The starting design, an 86-residue minibinder, lay against a bacterial glutamine amidotransferase domain-containing protein, with its second strand paired to a strand of the target.

Target: MGIFEEKVKRFQPSADNQMHLKVPQMGWNNIHSLKTDLFKGVAENSYCYFVHGYYASLGEHSIATTDYVLPYSSALHKNNFYGVQFHPEKSAAVGETILRNFIEL

Starting design: DLWDEVKEKNIVLDVGIKEPYESEEEVVKDPDSWEILLKNKDGIEAVYEFLKTIGDYVVKLEKNGKVIPAKNKKMTLEEFKEFLNQ

Backbone model:
């Protein structure tokens, strides 16, 4: 796939004792390493609501990163498309800011 | 409300991703999803290629309340464009 090198995979919690993580991820988690005007006015490590068991790996199109089992792309951007793994409509003031930013782009 | 405004003024595609096997639990039936946001139709081909990247994990596509099941279905670019024009 020449357009996207990011891969979609299922979370695989390891047997290591540092993690008691359930799949699917369900709940509030941080977004960090934010890029683009989609996240204008959104602080690093702001919380968004997630419910998913599959993730996109990190790559050049990653515009937000979240840590659950491992760091992954919680948002992707290429050209005129934005994709988000969190639910901005359920993410309170942070989600509202993101949606307003998108409208204004 | 704000989410409705985004869906009205832009192309919003819900991509349902579900894992019905291996670690199947009856607690949650709701598919995982990506929210894909486009300002205009210029990004349709990039979205199509993204969907092919996640391929076998896609179980449905939803736009403006219209749903098509996508599990085990190979959609051509032309079929995808037709779906988005509905």

Along that binder strand, E35 and L37 made backbone hydrogen bonds with target V84 and Y82, while W34 nestled among target A56, L76, G83, V84 and Q85. The binder's first helix covered target L99, F102 and I103, and its third lay against target I3, F4 and F81. All structures and effects on binding were computed with a model, not measured.

The first round combined E19Y with W34F and left predicted affinity about the same. Of tryptophan's partners, the smaller F34 kept only target Q85, without the hydrogen bond, and the pose shifted. Binder Y19 reached target G53 and Y54, which may have compensated.

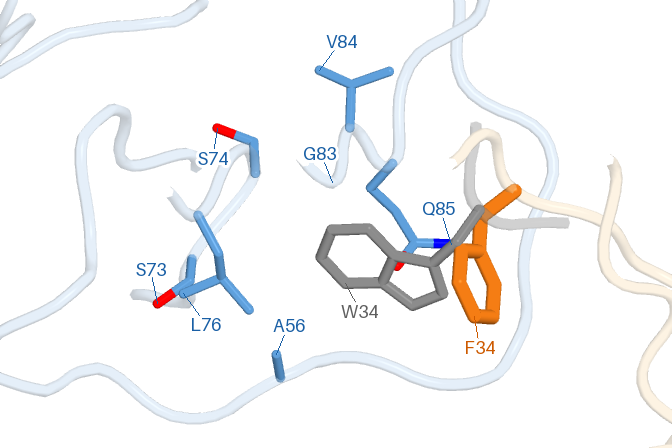
W34F near target A56, L76 and Q85, with the old side chain gray, the new one orange and target residues blue. The close-ups each come from a single predicted structure, whose polar contacts are dashed; the discussion ignores those that don't recur across predictions.

E19D with L37E was predicted to impair binding. Binder E19 had no stable partner, but L37 had rested on target F102, where a carboxylate would probably be a poor substitute. The variant could not be placed reliably.

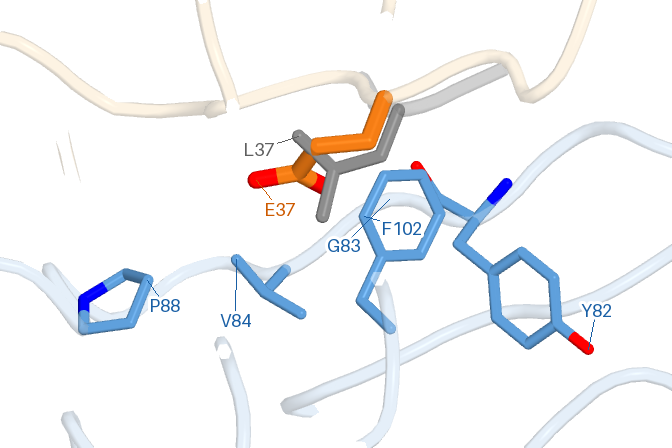
L37E beside target Y82 and F102.

With E19M and S23D, the modelled interaction was essentially unchanged. Neither loop position held a lasting contact with the target before or after mutation.

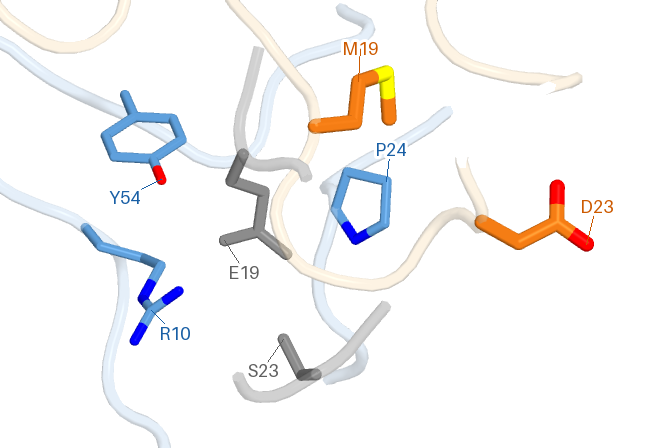
E19M and S23D with target R10, P24 and Y54.

S33N and A46M together made little difference to predicted affinity. Binder residue 33 traded a backbone hydrogen bond to target Q85 for a bond to H87, and M46 extended from the third helix to target I3, F4, K78, N79 and F81. The added contact brought no evident net benefit.

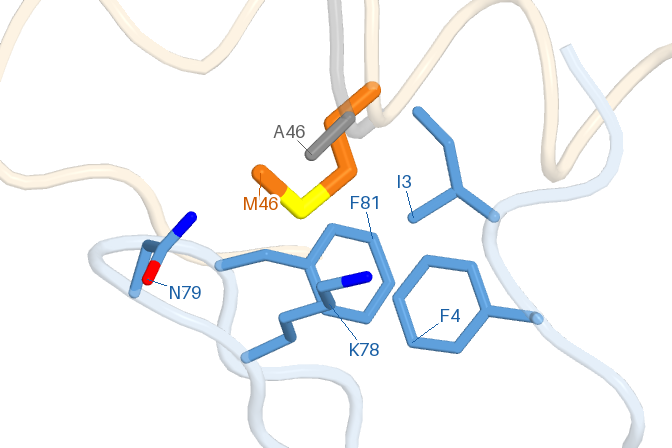
A46M among target I3, F4, K78, N79 and F81.

Predicted affinity fell sharply with E19D and I36N, and no dependable pose emerged. Binder I36 had leaned on target F81, so placing a polar amide against that ring was a plausible cause, although neither mutation was tested alone.

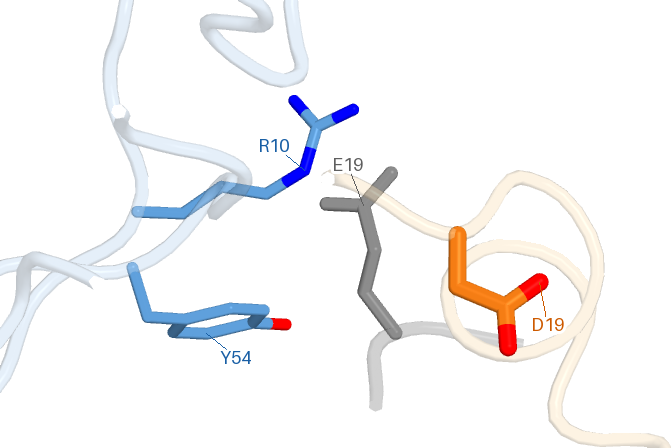
E19D near target R10 and Y54, overlaid on the parent's pose.

W34N with K52I was predicted to bind far worse, leaving the binder's position uncertain. K52 in the third helix had no regular target partner, so the likelier cause was the loss of tryptophan's broad ring, which a small amide cannot replace even as partly as phenylalanine can.

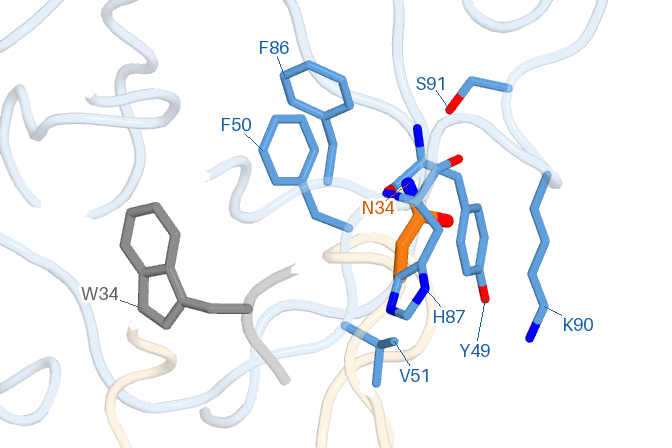
W34N overlaid on the parent's pose, with target F50, V51, F86 and H87.

The next round paired E35K with I36N, and the modelled interaction got much weaker. Lysine removed a negative charge near target E89, but any benefit was apparently outweighed, perhaps again by losing isoleucine from target F81. No trustworthy pose was available to check this.

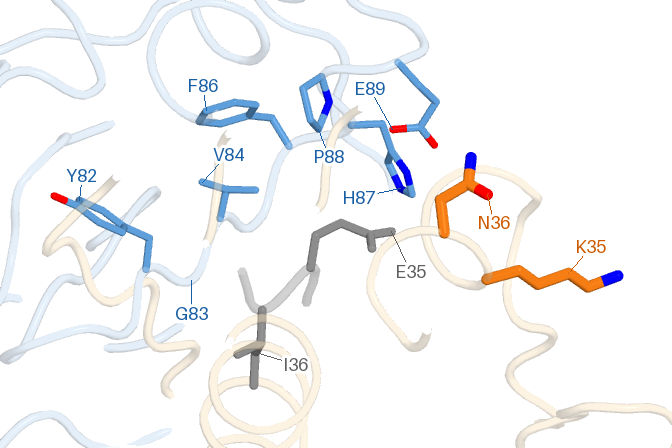
E35K and I36N overlaid on the parent's pose, near target Y82, V84 and E89.

E5K and T53Y left predicted binding roughly level. Binder residue 5, in the first helix, drew back from target I103, while Y53 in the third met target E6 and K7 and hydrogen-bonded to the E6 backbone. The effects may have cancelled, or both been small. The starting design remained the parent sequence.

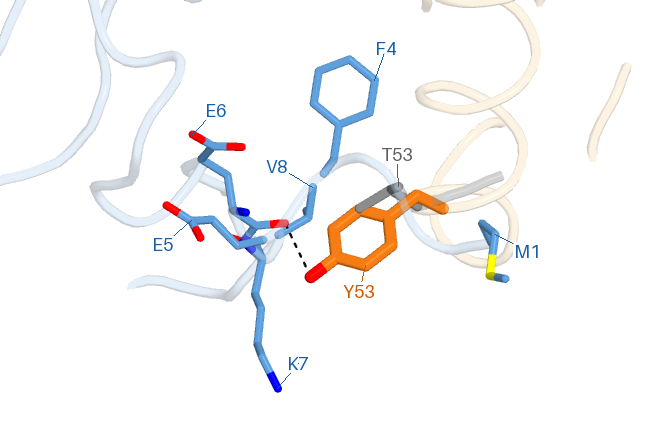
T53Y beside target F4, E6 and K7.

V47A with T53S, both in the third helix, was predicted to improve binding. A47 still touched target F81, and binder A46 now settled against it too, while S53 lost threonine's glancing contacts. Smaller side chains may have let the helix seat more closely. Both mutations entered the parent sequence.

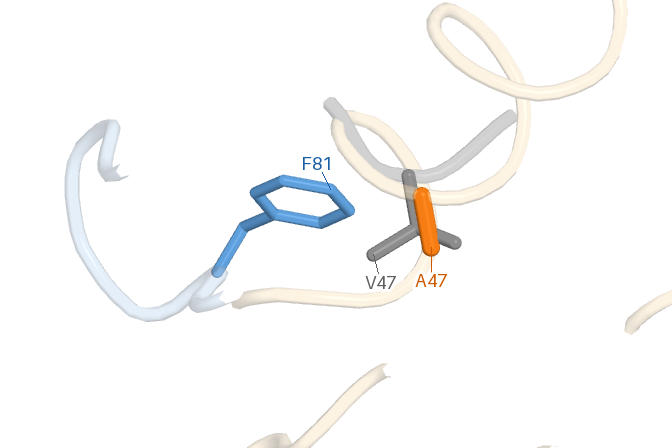
V47A beside target F81.

Predicted affinity rose with E35R and N85K, and both were carried forward. R35 preserved the backbone pairing with target V84 and lay against H87, without glutamate's like charge near target E89. Relief of repulsion is a reasonable inference, though binder K85, which made no persistent contact, was not tested separately.

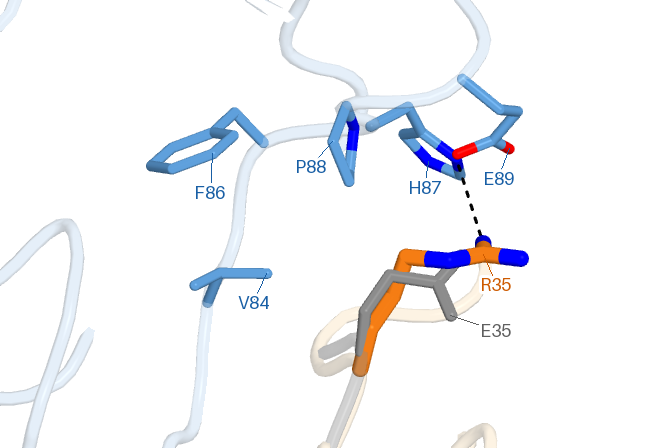
E35R near target V84, H87 and E89.

R35N and G43L made the modelled interaction much weaker. N35 kept the strand pairing but left target H87. In the third helix, L43 pressed on target N80, while binder N40 lost its hydrogen bond to that residue and binder A46 lost contact with target F81. Leucine may have crowded a space that suited glycine.

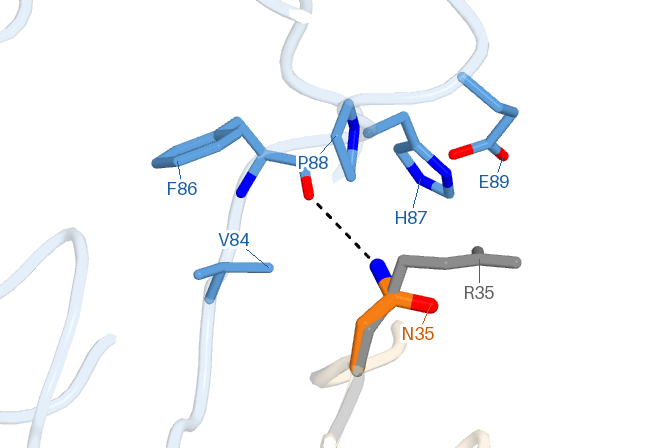
R35N with target V84, F86 and H87.

I17F with R35I was predicted to bind about as well as the parent sequence, which was retained. In its loop, F17 added target V8 to the contact with Y54, and I35 lay against target V84 and H87. A positive charge at binder position 35 thus seemed dispensable, at least alongside F17.

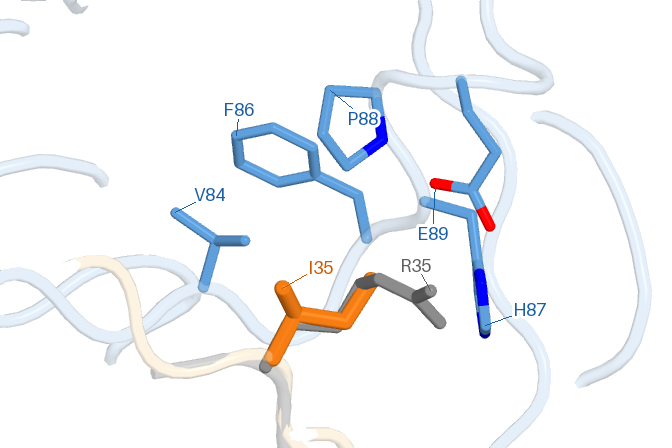
R35I with target V84, H87 and E89.

Predicted affinity fell with L37A and N40D. A37 still paired with target Y82 and touched F102, and loop residue D40 still hydrogen-bonded to target N80, so the contacts offer little explanation. Alanine may have covered F102 less fully, and binder K39 exchanged a bond to the target I103 backbone for one to N80.

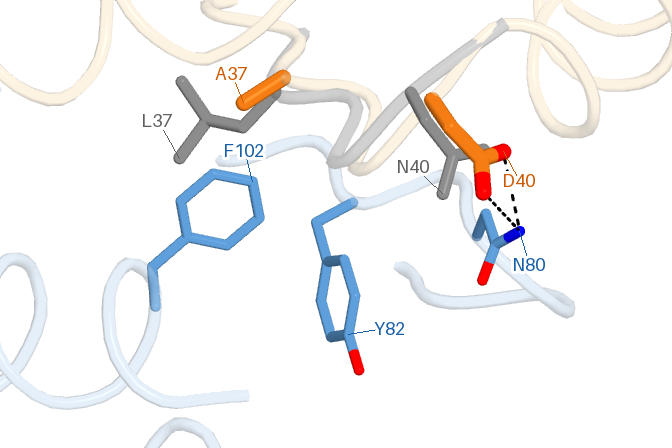
L37A and N40D near target N80, Y82 and F102.

S33K with I36N was predicted to impair binding severely, and yielded no reliable pose. I36N had now accompanied a large loss with three different partners, strengthening the inference that target F81 needed a nonpolar neighbour here.

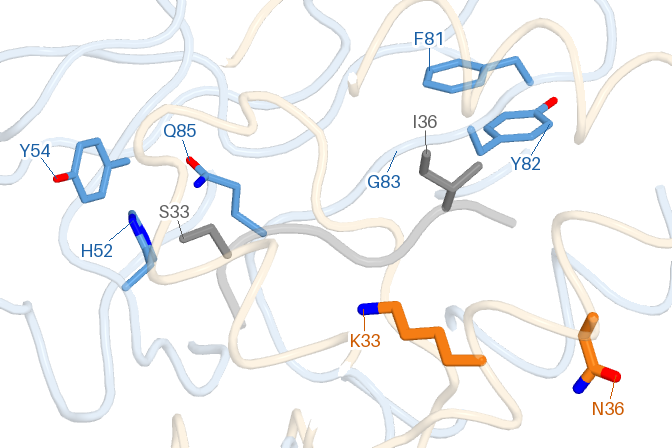
S33K and I36N overlaid on the parent's pose, near target F81 and Q85.

With L37K and E49Y, predicted affinity dropped steeply and the binder's placement became uncertain. Binder L37 had contacted target F102, and E49 target I3. Either mutation could have contributed, but acidic, small and basic replacements of L37 had all accompanied losses, suggesting a need for hydrophobic bulk.

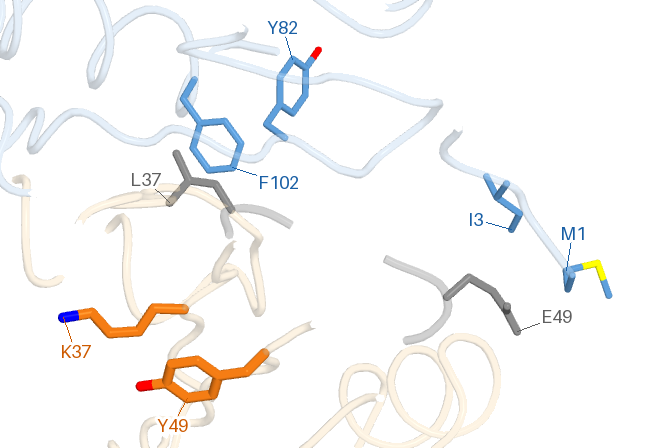
L37K and E49Y overlaid on the parent's pose, near target I3 and F102.

The loop mutations N10Y and Y21G made the modelled interaction much stronger, and both were kept. Where N10 had touched only target F102, Y10 spanned F102 and I103 and hydrogen-bonded to the I103 backbone. Binder K39 also gained bonds to the backbone of target N80 and L105. An aromatic ring with a hydroxyl plausibly suited this hydrophobic helix end. Binder position 21 had no stable contact either way, but glycine could have helped by altering its loop.

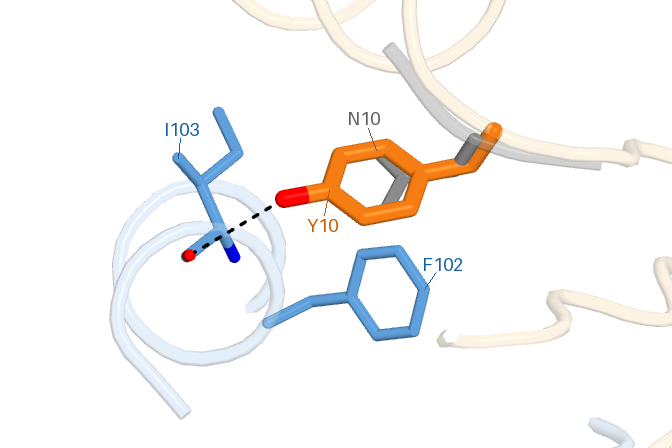
N10Y beside target F102 and I103.

The best design therefore carried N10Y, Y21G, E35R, V47A, T53S and N85K. It was predicted to bind far better than the start, with a confidently modelled interface.

Final design: DLWDEVKEKYIVLDVGIKEPGESEEEVVKDPDSWRILLKNKDGIEAAYEFLKSIGDYVVKLEKNGKVIPAKNKKMTLEEFKEFLKQ

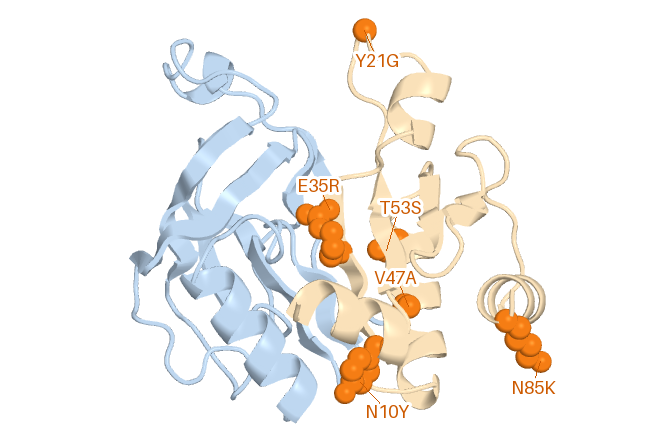
The final complex, with the target pale blue, the binder pale orange and side chains that differ from the start as orange spheres.

For this target, the predictions favored a binder strand paired with target Y82 and V84, carrying an aromatic residue at 34 and sizeable hydrophobic residues at 36 and 37 to cover target F81 and F102. At binder position 35, near target H87 and E89, they favored arginine over glutamate and tolerated isoleucine. Around the strand, the preferred design kept nonpolar first-helix residues on target L99, tyrosine at 10 over target F102 and I103, lysine at 39 within reach of the target backbone, and small residues at 43 and 47. Because mutations came in pairs, these individual preferences remain inferences. The predictions argued against asparagine at binder positions 34 or 36, a charged or shortened side chain at 37 and possibly bulk at 43, and gave little reward for simply adding contacts at the rim.